Biochemist: A phenylalanine sits just ahead of two aspartates in a strand of our target, a Shewanella protein of the Tir chaperone (CesT) family.

The target is: MDVSLKINSILQNFGDSIGLTDLALKDNSVSLSFDDKLVVRIIYQAENELLIFEAQITECANLDDAILRSLLAFNYHWSEHRLVFGLNLEEQQLCLYQHIDVETLDLAQFETILAEQVAQAERWAELLNIEDLEPEAELERHHLTNISGIKV

The starting minibinder is: MERFRFLRAREDGEDRYYLVPADQVTRWWRVADGNYIEFYFEVRADDGRIVRLRSPRRRVEEV

A model of the two together, with the target as the first chain:
């Protein structure tokens, strides 16, 4: 079976349920916007048969040394949480990445990974995009960047 | 010990969303309403109870 046909079947099933007709890969990728704010690009990497999720978090200009150090500390635990921060320098964006083997992928796993990707990306974007924060949220962000955990 | 993989969730009737460790989720399902998406999922609490939760409702568009 063609692996891209499997991915397109998953995308179409997901899209049909939410009014995105004919959702499919175009040039091995497709991008989704959540609430006109968060963009997630879904990329098929054929040579390794991986589906890669790339969520845009914030502009590189918003990153200082302390933030970068915290992001590297987060990445250190990548095998536990499956997530990696990276700099997409062509777009000048901090992005959050994860991937999954297409061989074992089904619609339920796709939706779970997407939901997790969106939740993580939204929280980090809130913490790092100072211009989008209310005063109380700004104070919360400051405390969280100085702490190793996340609190509700 | 805090977890790095989480979902944003609330119970019905609550205003506030909180972070739920993703590995506590035992069941998922999607609810769609036009081009909006909302996930429902069940979480096993530390005392063994099954709690039903819902994600924020988000509008999704292809870009």
């Amino acid at each position: 079976m063609d692996v891209s046909l499997k991915i397109n079947s998953i995308l179409q099933n997901f899209g049909d349920s939410i009014g995105l007709t004919d959702l499919a890969l175009k040039d091995n990728s497709v991008s989704l916007s959540f609430d006109d704010k968060l963009v997630v690009r879904i990329i098929y990497q054929a040579e390794n048969e991986l589906l890669i999720f790339e969520a845009q978090i914030t502009e590189c200009a918003n990153l200082d040394d302390a933030i970068l150090r915290s992001l590297l500390a987060f990445n250190y635990h990548w095998s536990e949480h499956r997530l990696v921060f990276g700099l997409n320098l062509e777009e000048q964006q901090l992005c959050l990445y994860q991937h999954i083997d297409v061989e074992t992928l089904d619609l339920a796993q796709f939706e779970t990974i997407l939901a997790e990707q969106v939740a993580q990306a939204e929280r980090w974007a809130e913490l790092l995009n100072i211009e989008d924060l209310e005063p109380e949220a700004e104070l919360e962000r400051h405390h969280l960047t100085n702490i190793s955990g996340i609190k509700v | 010990m805090e977890r790095f993989r989480f979902l944003r969730a609330r119970e019905d009737g609550e205003d506030r969303y909180y972070l739920v460790p993703a590995d506590q989720v035992t069941r998922w399902w999607r609810v769609a309403d036009g081009n909006y998406i909302e996930f429902y999922f069940e979480v096993r609490a530390d005392d063994g109870r099954i709690v039903r939760l819902r994600s924020p409702r988000r509008r999704v568009e292809e870009v």

How do they meet?

Structural biologist: The binder's last strand pairs with that target strand, which carries F34, while other binder strands rest against target helices. All structures and binding effects here are computed, and only experiments could confirm them.

Biochemist: Predict the consequence of the binder mutations Y18→F + L19→N + W28→F for target engagement.

Structural biologist: Probably stronger engagement, so all three carry forward. In strand 3, the smaller F28 keeps tryptophan's contacts with target T112 and A115 and adds E111. In strand 2, position 18 still makes no steady contact, while N19 now grazes target E140. No mutation earns sole credit.

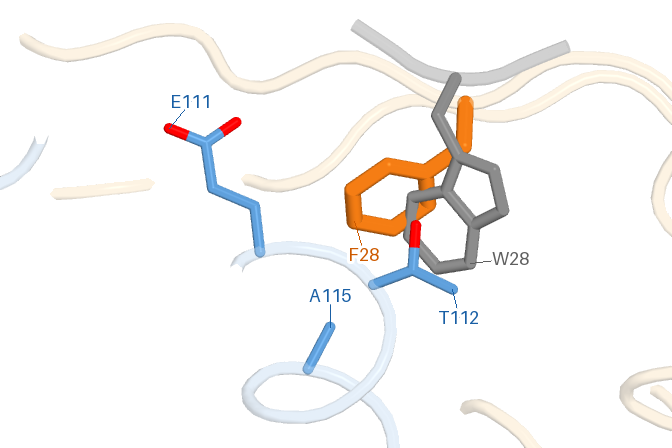
W28→F beside target E111, T112 and A115, with the old side chain gray, the new orange and target residues blue. Throughout, dashed lines are the polar contacts of just the one model drawn; a bond that most other predictions lack is treated as absent in the text.

Biochemist: Summarise the binding consequence of E2→R + R8→L + R30→H.

Structural biologist: Greatly reduced predicted binding, with no reliable placement. Binder R30 lay against target F14, hydrogen-bonded to S17 and paired with acidic E111. A shorter, mostly neutral histidine probably cannot do all that, though the other mutations may contribute.

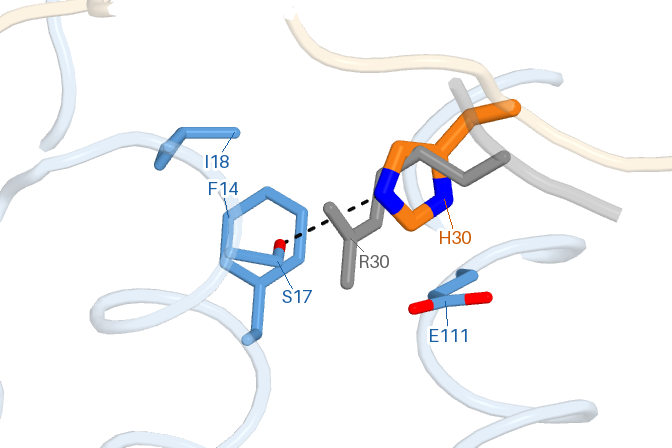
R30→H with target F14, S17, I18 and E111.

Biochemist: What happens to binding in the F4→P variant?

Structural biologist: It likely stays put, and F4 is retained. That strand 1 residue touched target H81, and its backbone hydrogen-bonded to Q120. Proline merely brushes Q120, suggesting those contacts are dispensable.

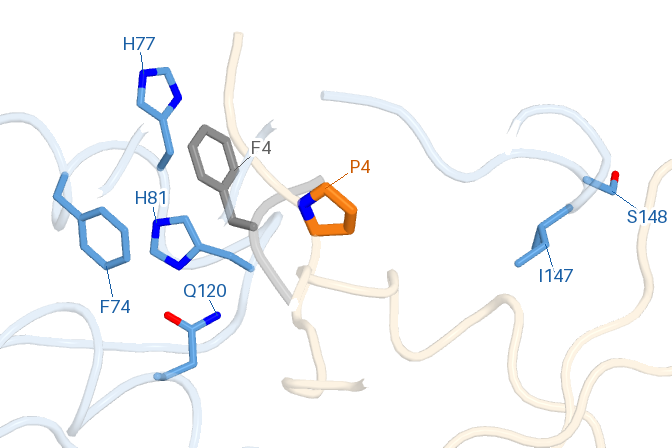
F4→P with target residues including F74, H81 and Q120.

Biochemist: If E61→V were the only difference from the best design so far, would binding remain the same?

Structural biologist: Yes, it is predicted to, and E61 stays. Valine keeps the backbone pairing with target S33 and removes a negative charge near target D36, so that repulsion seems to cost little.

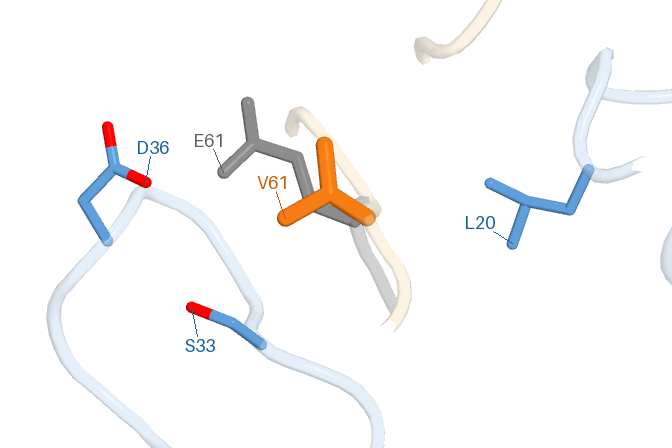
E61→V with target L20, S33 and D36.

Biochemist: Predict how N19→K + F28→N + V60→H affects engagement.

Structural biologist: Probably far weaker engagement, with an uncertain pose. Binder V60 nestled among target I18, L32 and F34, while binder F28 covered part of a helix. Polar replacements plausibly suit both spots poorly.

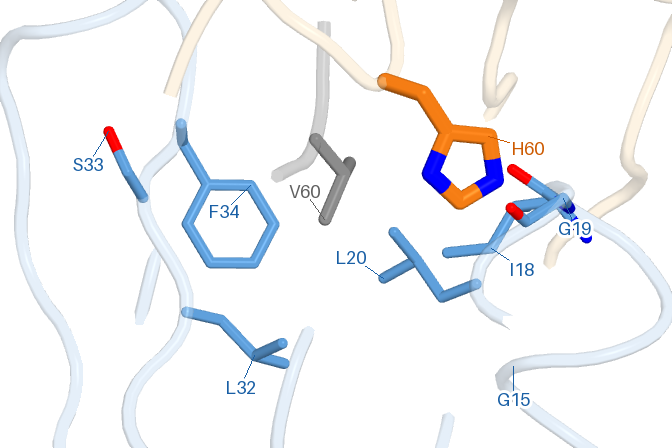
V60→H, laid onto the earlier pose, with target residues including I18, L32 and F34.

Biochemist: Sum up the effect of F39→Q + R57→W + E62→W.

Structural biologist: Sharply reduced binding is expected, and no convincing complex emerges. Binder F39 covered target A115, binder E62 lay along target L23 and V30, and binder R57 hardly reached the target. Lost hydrophobic cover or tryptophan's bulk could be responsible.

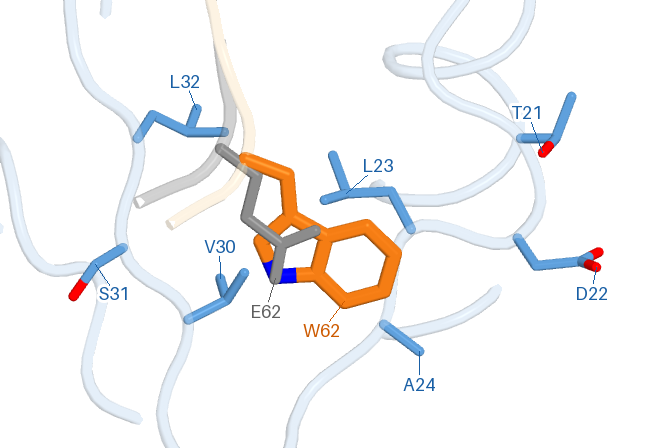
E62→W with target residues including L23 and V30.

Biochemist: What happens with R5→M + L7→F + E61→P?

Structural biologist: Binding likely goes down, and the placement is unreliable. Methionine cannot keep binder R5's salt bridge to target E116, and phenylalanine may crowd target A115 and E116, where leucine fitted. Proline lacks an amide hydrogen and could disturb the strand pairing.

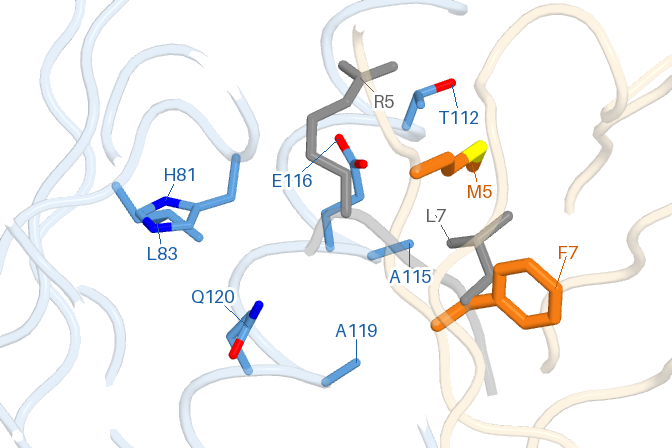
R5→M + L7→F with target residues including H81, A115 and E116.

Biochemist: Would binding remain the same with F6→H + R30→H + E61→Q?

Structural biologist: No, it is predicted to decrease. The binder shifts, and its H6 loses phenylalanine's contact with target A119. Its H30 hydrogen-bonds to target E111 but gives up the salt bridge, along with target F14 and S17. Position 61 stays paired, so the histidines are likelier causes.

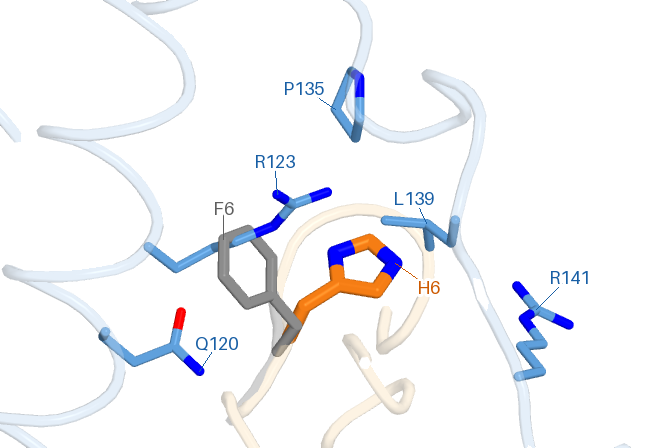
F6→H, with the old binder laid onto the new pose, near target Q120 and R123.

Biochemist: Predict the consequence of A22→Q + F28→M + R58→K + E62→D.

Structural biologist: Probably weaker engagement, without a dependable pose. Lysine and aspartate preserve charge but shorten the binder's reach, at 58 toward target F34 and E122 and at 62 toward target L23 and V30. Losing binder F28's ring may also matter.

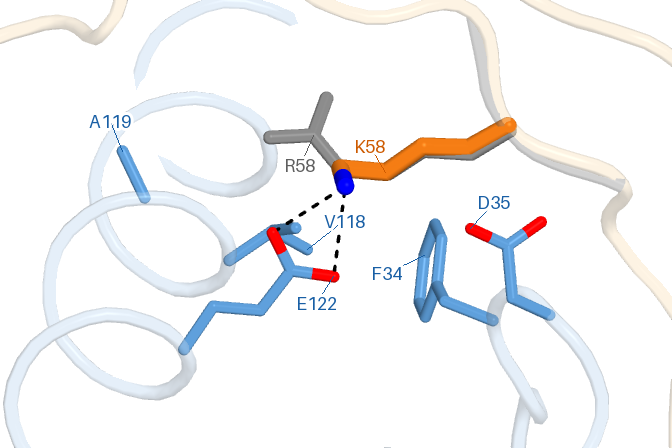
R58→K with target residues including F34, V118 and E122.

Biochemist: Summarise the binding consequence of E2→D + F6→A + R8→E.

Structural biologist: Reduced predicted binding. Binder F6 spanned target A119, Q120 and R123, and binder R8 also touched A119. Neither replacement holds a steady contact, which probably loosens strand 1, while binder D2 only skims target Q120.

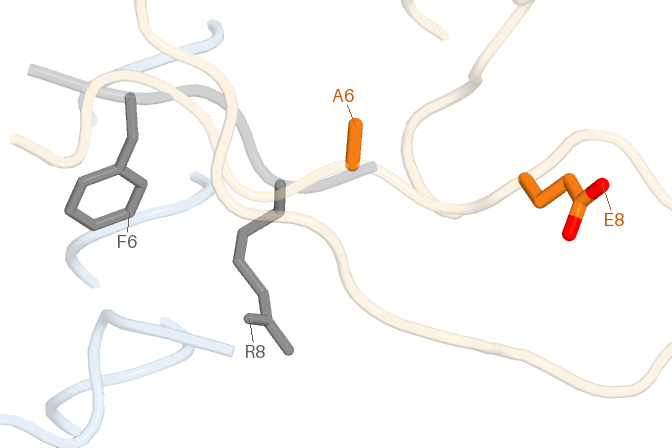
F6→A + R8→E, with the old binder laid onto the new pose and no target residue close enough to draw.

Biochemist: What happens to binding in the R58→Y variant?

Structural biologist: It likely goes up greatly, and Y58 carries forward. In the last strand, tyrosine keeps arginine's contacts with target F34 and V118 and trades the E122 salt bridge for a hydrogen bond. A ring with a polar tip plausibly suits this hydrophobic patch and its acidic rim. The pose also shifts, giving binder R8 salt bridges to target E122 and E126.

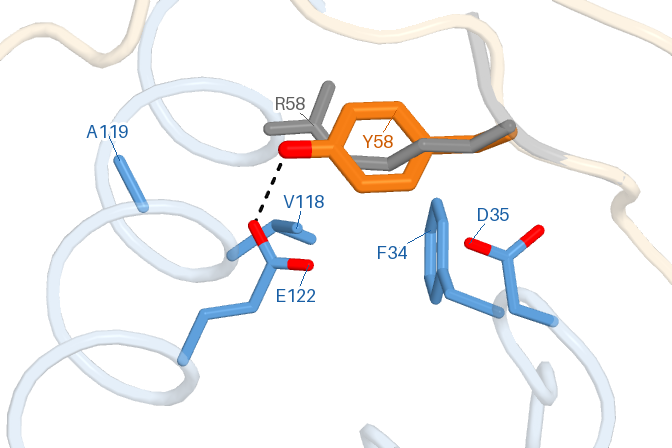
R58→Y with target residues including F34, V118 and E122.

Biochemist: If E11→L + R49→L were the only difference, would binding remain the same?

Structural biologist: No, it is expected to decrease. Both positions lose faint contacts with the target's tail, which hardly explains the result. Binder Y17 also lets go of target R123, so the effect may be indirect.

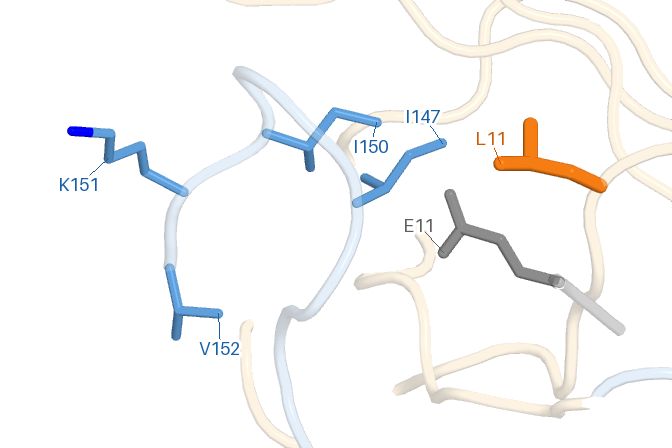
E11→L with target I147, I150, K151 and V152.

Biochemist: Predict engagement for R5→E + V51→T + V63→I.

Structural biologist: Probably much weaker, with a shifted pose. Reversing binder R5's charge removes its salt bridge to target E116, and binder T51 loses valine's contact with target I150. Binder I63 remains paired with target S31, making it a less likely cause.

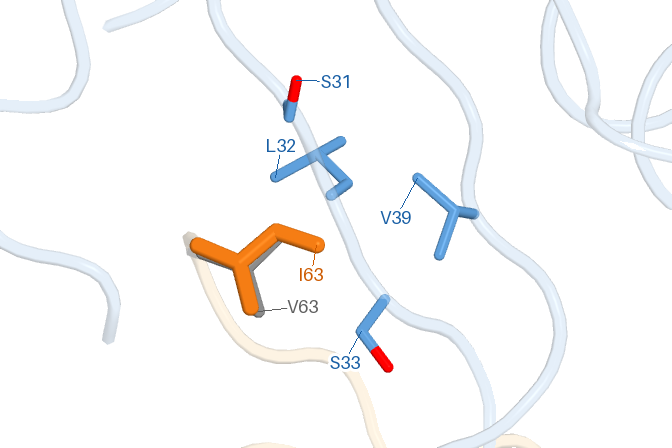
V63→I with target S31, L32, S33 and V39.

Biochemist: Sum up the effect of Y17→L + V20→L + R59→Y.

Structural biologist: Greatly reduced predicted binding, and the binder moves. Its Y17 lay along target E122, R123 and E126, hydrogen-bonding to the latter two, whereas leucine only touches R123. Binder Y59 keeps the backbone bonds to target D35 but loses the salt bridge to D36. Either polar loss could matter.

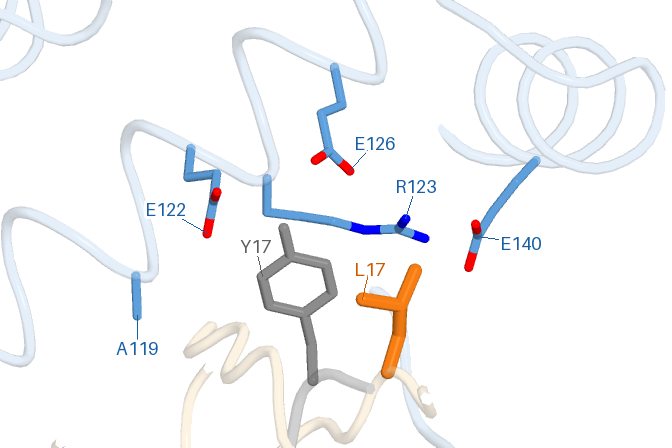
Y17→L with target residues including E122, R123 and E126.

Biochemist: What happens with M1→Q + A32→T?

Structural biologist: Binding likely goes up, and both carry forward. In strand 3, alanine simply touched target S17. Threonine also hydrogen-bonds to that residue's backbone and reaches target I18, plausibly using both its hydroxyl and its methyl. Position 1 stays marginal, though neither mutation is tested alone.

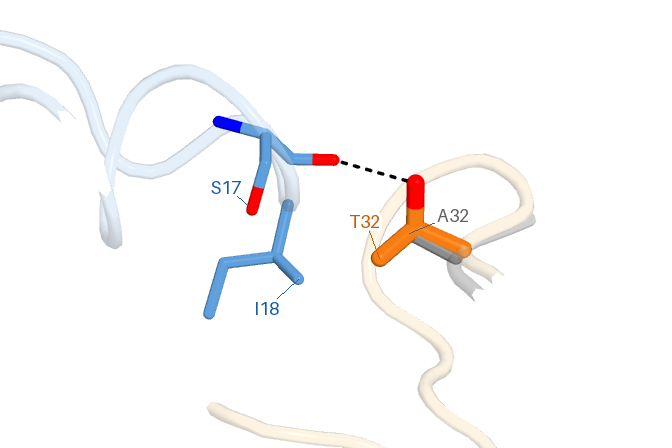
A32→T with target S17 and I18.

Biochemist: Would binding remain the same with R8→A + F41→Y + A45→T + E61→S?

Structural biologist: No, it is predicted to increase, and all four are kept. Binder S61 pairs with target S33 without repelling D36, and binder F28 regains target A115. Yet binder A8 forfeits the salt bridges to target E122 and E126, and positions 41 and 45 offer little, so the contacts do not explain the gain.

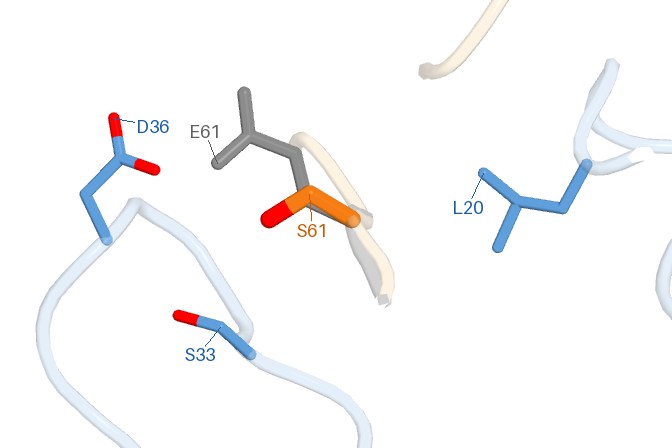
E61→S with target L20, S33 and D36.

Biochemist: Which design is best overall?

Structural biologist: That last variant, with a confidently modelled interface and far better predicted binding than the start: QERFRFLAAREDGEDRYFNVPADQVTRFWRVTDGNYIEFYYEVRTDDGRIVRLRSPRYRVSEV

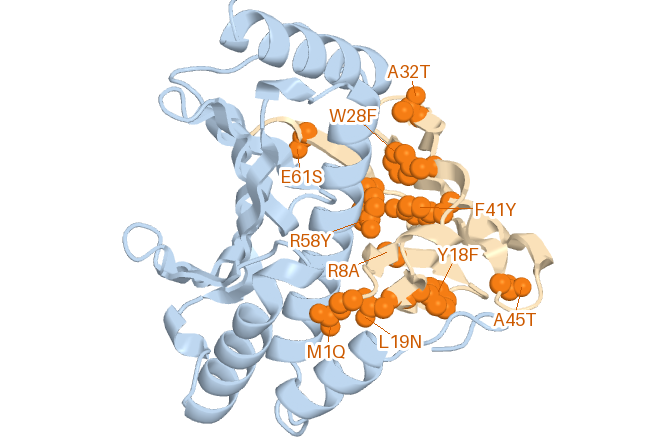
The final complex, with the target pale blue, the binder pale orange and side chains that differ from the start as orange spheres.

Biochemist: What does this target want from a binder?

Structural biologist: The predictions favor a strand paired with target S31, S33 and D35, with tyrosine at binder position 58 against target F34, V118 and E122. That tyrosine is the only gain isolated to one mutation.

Combined variants suggest the rest. On the binder, they favor a compact hydrophobic residue at 60, aromatic rings at 6, 17, 28 and 39, and threonine at 32. They also favor arginines at 5, 30 and 59, facing target E116, E111 and D36 respectively. Binder positions 4 and 61 tolerate some change. The predictions disfavor variants that put proline in the pairing strand, make the hydrophobic contacts polar, or remove those arginines.